# Substitutions in a minibinder against a Tolumonas DUF2750 protein

The surface this binder covers is mostly helical. It belongs to a DUF2750 domain-containing protein from Tolumonas, and it combines a stretch near the start of the chain, where leucines, alanines and a tyrosine lie among charged side chains, with part of a helix near the end. The binder, a 91-residue minibinder, meets it with four strands and nearby loops.

Target sequence: MSYELTELERNAALRLNADYRYDHFISKVARSGELWALKDENGLLFLKSDNDETCLPVWPHAEYAQLWAVGDQAHYQPQSITLKIWLERWTDGLTQDGIAVTVFPIQGEENLVEEPSELAESLNKKLEQYAQEA

Starting design: MSLEEAFIKIIKEELEIENIEFDENLEDGVPMQIEGVAAYLRKDSNGEEGVVVMVRDKKTGEIYSFKGKVKNEKELRRVVREAVKFYKKLL

All structures and outcomes here are computed predictions, and none is a laboratory measurement. Each trial makes one or two substitutions in the binder and compares the result with the incumbent, the best design so far.

## Trial 1: alanine in place of Leu26

Leu26 sits in a binder loop and rests against the target's Arg15. With alanine there, the design is expected to be a weaker binder. The variant cannot be placed on the target with confidence, but a lone methyl group is probably too short to cover the arginine's hydrocarbon stem.

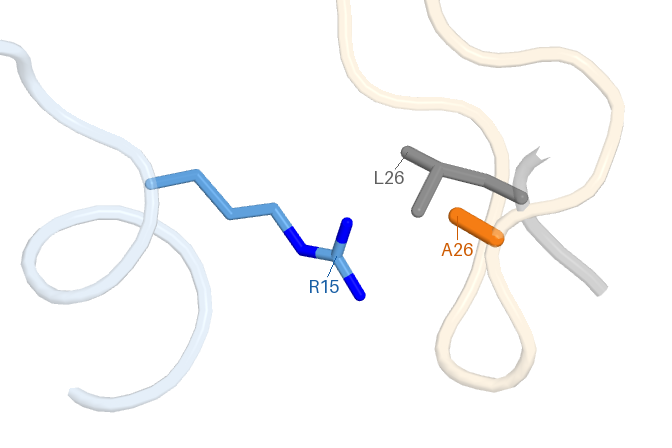
Alanine in place of Leu26 beside target Arg15, with the old side chain gray, the new one orange and the target blue. Throughout, dashed lines are the polar contacts of just the one model drawn; only those that persist from model to model count as bonds in the text.

## Trial 2: leucine in place of Val52

Val52, on the binder's third strand, touches the target's Leu8 and Ala12. Leucine is expected to hurt. No reliable arrangement of the complex emerges, though valine generally suits strands well, and a longer side chain may fit this spot less neatly.

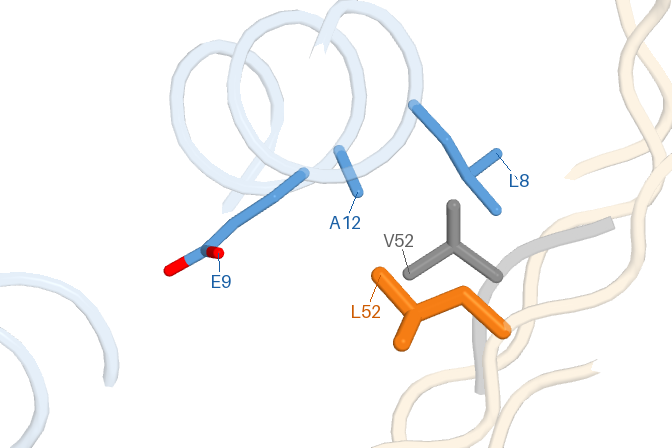
Leucine in place of Val52, with target Leu8, Glu9 and Ala12.

## Trial 3: isoleucine in place of Tyr40

From the second strand, Tyr40 lies against target Ala12 and Arg15 and hydrogen bonds to that arginine's backbone. The isoleucine variant is expected to be a much weaker binder. Its contacts are uncertain, but isoleucine has neither a broad ring nor a hydroxyl, and either loss could matter.

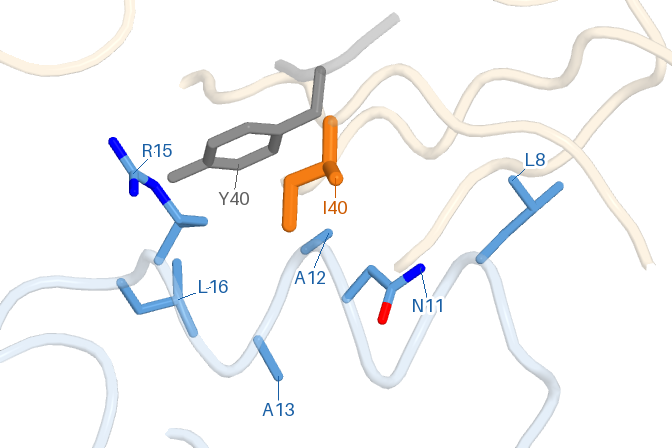
Isoleucine in place of Tyr40, overlaid on the incumbent's pose near target Ala12 and Arg15.

## Trial 4: tryptophan in place of Arg56

Arg56, on the third strand, leans on target Tyr20 and forms a salt bridge with target Asp23. Tryptophan is expected to hurt badly, and the complex is no longer modelled with confidence. A rigid, neutral ring cannot replace the charge pair, which is a likely cause.

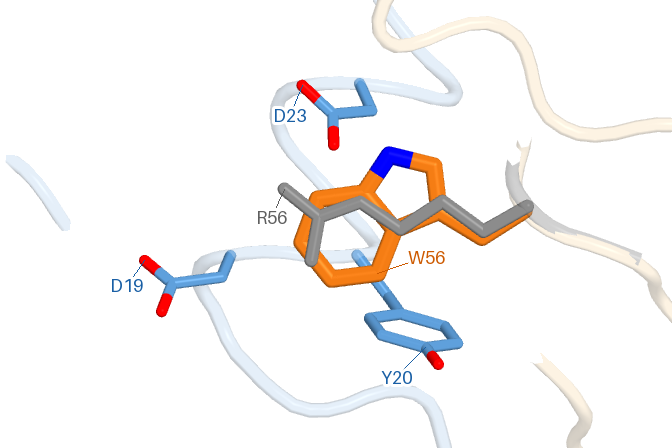
Tryptophan in place of Arg56, overlaid on the incumbent's pose near target Asp19, Tyr20 and Asp23.

## Trial 5: histidine in place of Asp23, lysine in place of Glu62

The binder's own Asp23 is a loop residue with no steady target contact. Glu62, on the fourth strand, forms salt bridges with target Arg31 and Lys126 and a hydrogen bond with target Tyr130. Together the substitutions are expected to give a weaker binder, with no dependable placement. Lysine plausibly repels the two positive partners, although its effect is not separated from the histidine's.

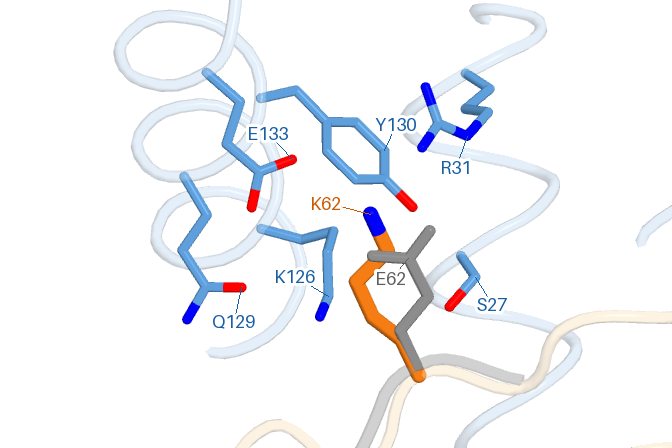
Lysine in place of Glu62, overlaid on the incumbent's pose near target Arg31, Lys126 and Tyr130.

## Trial 6: alanine in place of Arg42, glutamate in place of Lys67

Arg42, on the second strand, sits near another positive charge, the target's Arg15. Lys67, on the fourth, forms a salt bridge with target Glu9. This pair is expected to help, and both substitutions enter the incumbent.

Ala42 makes no steady contact, while Glu67 touches and hydrogen bonds to target Thr6. Elsewhere, binder Arg56 gains a salt bridge with target Asp19, and binder Tyr40 loses its hydrogen bond to the target backbone. Relief of repulsion and the new bond to Thr6 are both plausible reasons, and neither substitution can take sole credit.

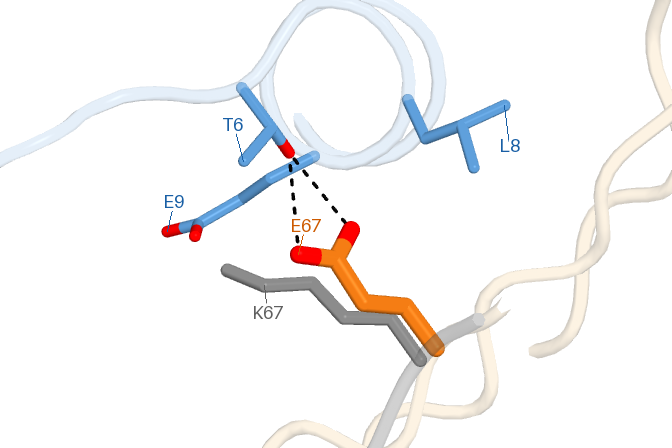
Glutamate in place of Lys67, with target Thr6, Leu8 and Glu9.

## Trial 7: leucine in place of Gln33

In the new incumbent, Gln33 on the first strand touches target Asn17 and Tyr20 and hydrogen bonds to Asn17, including its backbone. A much weaker binder is expected with leucine. The variant's position is unresolved, but leucine is similar in size and has no amide, which suggests that the hydrogen bonds matter.

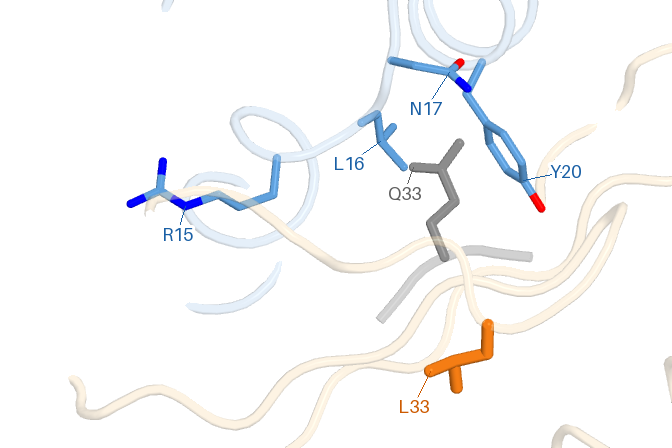
Leucine in place of Gln33, overlaid on the incumbent's pose near target Asn17 and Tyr20.

## Trial 8: arginine in place of Gln33

The same glutamine, bonded to target Asn17, now gives way to a long, charged side chain. This is expected to hurt severely, and it yields no trustworthy complex. Polarity alone seems insufficient: arginine cannot accept hydrogen bonds as an amide does, and it brings positive charge toward target Arg15.

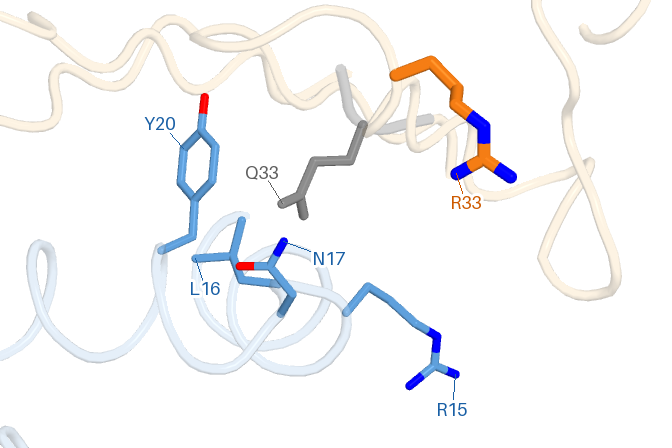
Arginine in place of Gln33, overlaid on the incumbent's pose near target Arg15, Asn17 and Tyr20.

## Trial 9: leucine in place of Val52, arginine in place of Glu67

Val52 contacts target Leu8 and Ala12, and Glu67 hydrogen bonds to target Thr6. The double variant is expected to be a weaker binder. Leu52 keeps both neighbours, but Arg67 only grazes target Glu9, and binder Arg56 loses its bridge to target Asp19. Giving up Thr6 may contribute, though leucine alone is already unfavorable in trial 2.

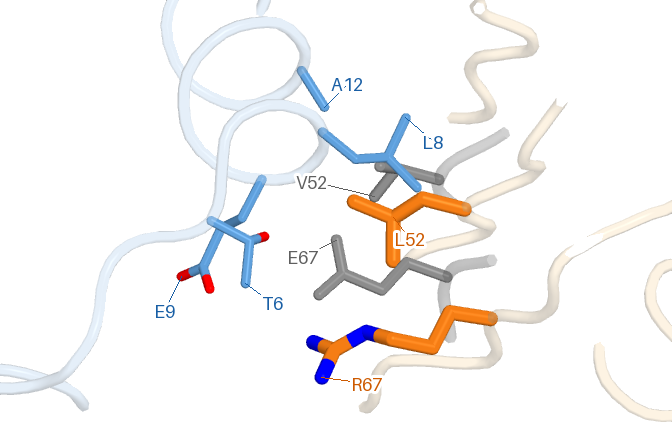
Leucine in place of Val52 and arginine in place of Glu67, with target Thr6, Leu8, Glu9 and Ala12.

## Trial 10: tyrosine in place of Asp28

Asp28 reaches from a binder loop to form a salt bridge with target Arg15. Tyrosine is expected to hurt. It lies against the arginine and hydrogen bonds to it, but these neutral contacts apparently do not make up for the lost charge attraction.

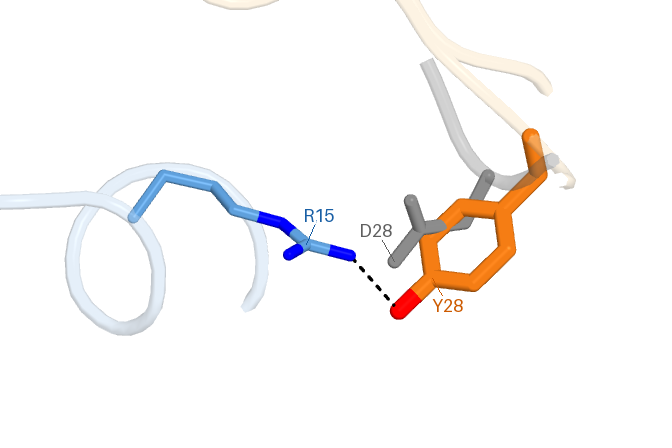
Tyrosine in place of Asp28, with target Arg15.

## Trial 11: arginine in place of Asp28, tyrosine in place of Glu62

Both binder acids form salt bridges, Asp28 with target Arg15 and Glu62 with target Arg31 and Lys126. Replacing them is expected to produce a far weaker binder. No convincing pose remains, perhaps because charge pairing disappears at two separate parts of the interface at once.

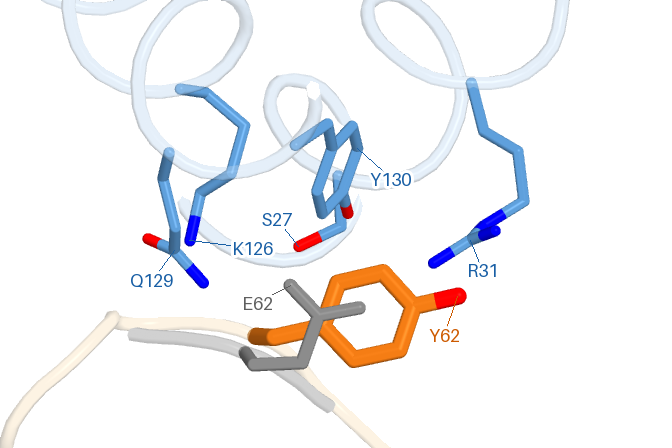
Tyrosine in place of Glu62, overlaid on the incumbent's pose near target Arg31, Lys126 and Tyr130.

## Trial 12: leucine in place of Gly61

Gly61, on the fourth strand, only skims the target's Asp23, Ser27 and Lys126. The leucine variant is expected to be a stronger binder and becomes the incumbent. Leu61 settles against target Asp23, and binder Tyr40 gains a hydrogen bond to target Arg15. Leucine probably fills space that glycine leaves empty, and it may also steady the strand.

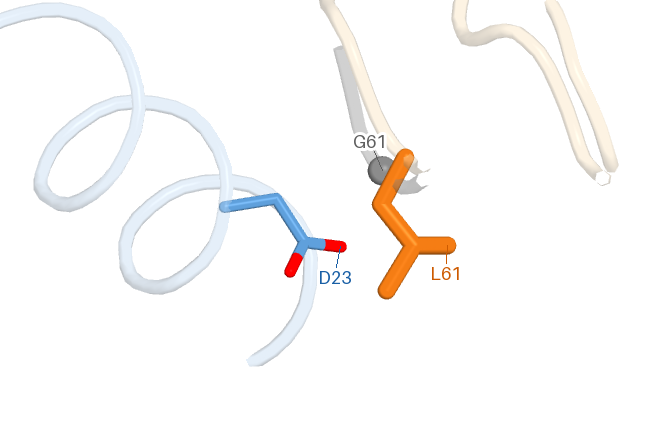
Leucine in place of Gly61, with target Asp23.

## Trial 13: glutamate in place of Ser45, glycine in place of Leu61

Ser45, in a loop, hydrogen bonds to target Glu7 through both backbone and side chain, while Leu61 rests on target Asp23. The combination is expected to hurt. Glu45 keeps the backbone bond but sets a negative charge beside Glu7, and Gly61 hardly reaches the target. Losing the leucine could explain the result by itself, so the cost of the repulsion is unclear.

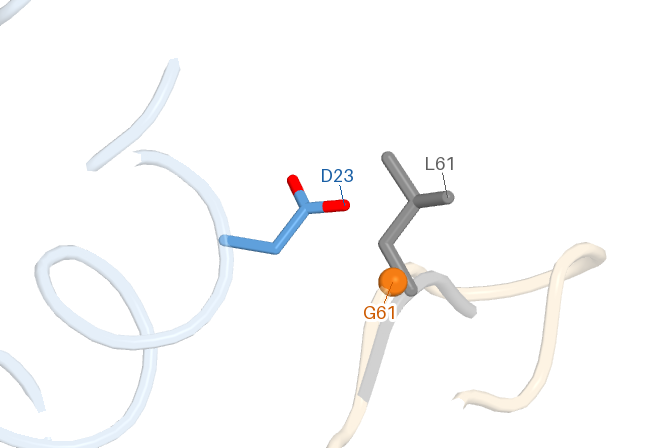
Glycine in place of Leu61, with target Asp23.

## Trial 14: tyrosine in place of Glu62

This time Glu62, the partner of target Arg31, Lys126 and Tyr130, changes alone. The result is expected to be a much weaker binder, and its placement is uncertain. Tyrosine here is therefore enough for a large loss without the second substitution of trial 11, most likely because it cannot form the two salt bridges.

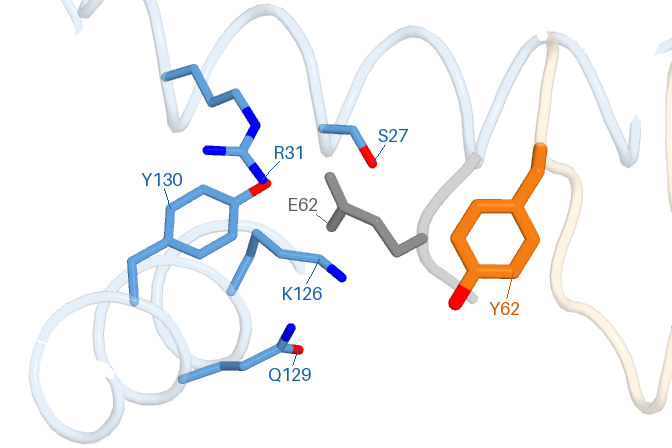
Tyrosine in place of Glu62, overlaid on the incumbent's pose near target Ser27, Arg31, Lys126 and Tyr130.

## Trial 15: leucine in place of Val52

Val52 still touches target Leu8 and Ala12 in an incumbent that now carries Ala42, Leu61 and Glu67. Leucine is again expected to hurt. It contacts target Leu8 and Glu9, leaving Ala12, and binder Tyr40 loses its hydrogen bond to target Arg15. The extra bulk may nudge neighbouring contacts out of place.

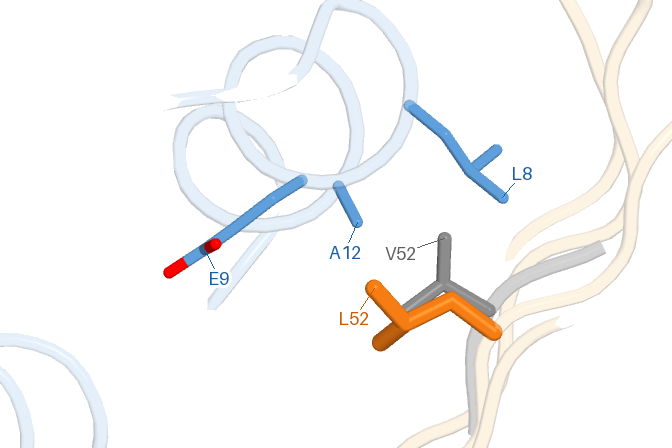
Leucine in place of Val52, with target Leu8, Glu9 and Ala12.

## Trial 16: phenylalanine in place of Pro31

Pro31 lies on the binder's first strand, against target Arg15. With phenylalanine, the design is expected to be a much stronger binder, and it takes over as the incumbent.

Phe31 covers both Arg15 and Leu16 of the target, and binder Gln33 now touches Leu16 too. Target Tyr20 gains hydrogen bonds to the binder's backbone at Glu35 and Ala38 while losing one at Gly36. The broad ring probably buries more surface, and removing proline may let the strand take a better shape.

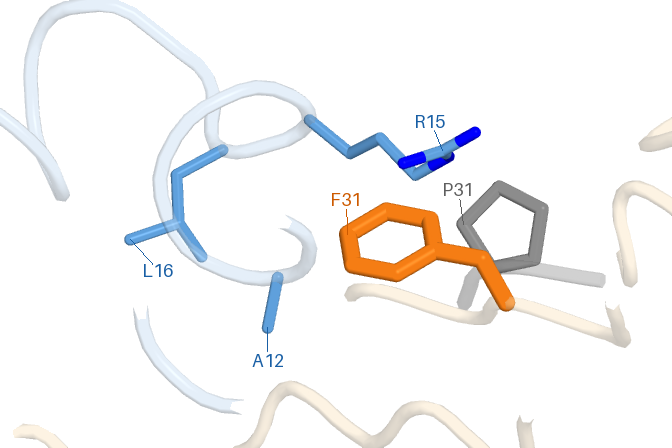
Phenylalanine in place of Pro31, with target Ala12, Arg15 and Leu16.

## Trial 17: serine in place of Gln33, glutamate in place of Arg56

Both binder residues flank target Tyr20. Gln33 also bonds to the backbone of target Asn17, and Arg56 pairs with target Asp23. Changing the two is expected to hurt greatly and leaves no reliable model of the contacts. Serine may be too short, and glutamate may be repelled by target Asp19 and Asp23, but their shares cannot be separated.

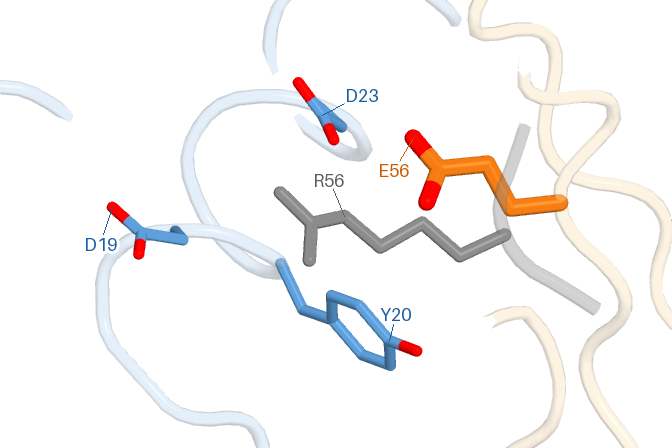
Glutamate in place of Arg56, with target Asp19, Tyr20 and Asp23.

## Trial 18: isoleucine in place of Phe31

Phe31 spans target Arg15 and Leu16. Isoleucine is expected to make a much weaker binder. It reaches only Arg15, and the backbone bond from binder Ala38 to target Tyr20 disappears. Since isoleucine is also free of proline's constraints, phenylalanine's advantage seems to lie mainly in its large, flat ring.

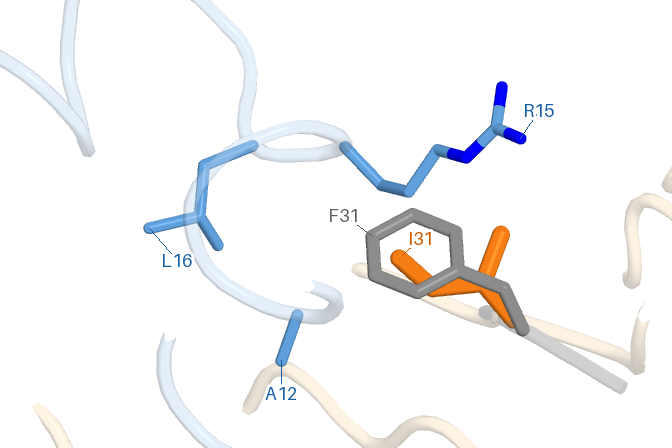
Isoleucine in place of Phe31, with target Ala12, Arg15 and Leu16.

## Trial 19: serine in place of Gly50, glycine in place of Leu61

Gly50, on the third strand, just brushes target Leu8, while Leu61 now nestles against target Asp23, Ile26 and Ser122. A far weaker binder is expected from this pair. Ser50 stays at the fringe of Leu8, and Gly61 gives up the leucine's packing. That loss is the more visible explanation, although serine is never tested alone.

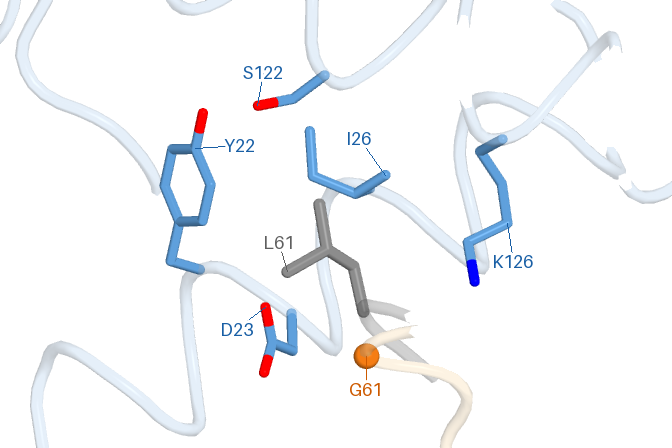
Glycine in place of Leu61, with target Asp23, Ile26 and Ser122.

## The final design

The best design overall comes from trial 16 and is expected to be a much stronger binder than the start. It carries phenylalanine in place of Pro31, alanine in place of Arg42, leucine in place of Gly61 and glutamate in place of Lys67.

Final sequence: MSLEEAFIKIIKEELEIENIEFDENLEDGVFMQIEGVAAYLAKDSNGEEGVVVMVRDKKTLEIYSFEGKVKNEKELRRVVREAVKFYKKLL

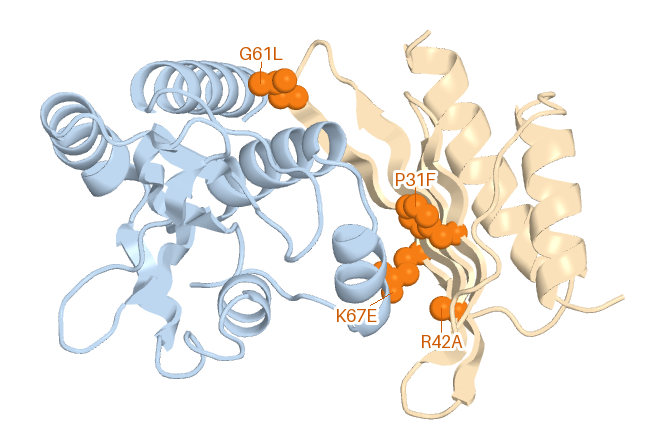
The final complex, with the target pale blue, the binder pale orange and the side chains that differ from the start as orange spheres.

## What this target wants from a binder

Around the target's Arg15 and Leu16, the predictions favor broad aromatic rings at binder positions 31 and 40, supported by leucine at 26 and aspartate at 28. Isoleucine is a poor stand-in for either ring. Target Tyr20 is modelled bonding to the binder's backbone where the first strand turns into the second, and the favored residues beside it are glutamine at 33, for its amide, and arginine at 56, opposite target Asp23.

On the binder's fourth strand, the predictions prefer leucine to glycine at 61 and a negative charge at 62, facing target Arg31 and Lys126. Near target Leu8 they prefer compact valine to leucine at binder position 52. Alanine at 42 and glutamate at 67 are favored as a pair.

The changes to avoid, according to these predictions, are those that break the salt bridges at binder positions 28, 56 and 62, remove the amide at 33, or shrink the side chains that cover the target at 26, 31, 40 and 61.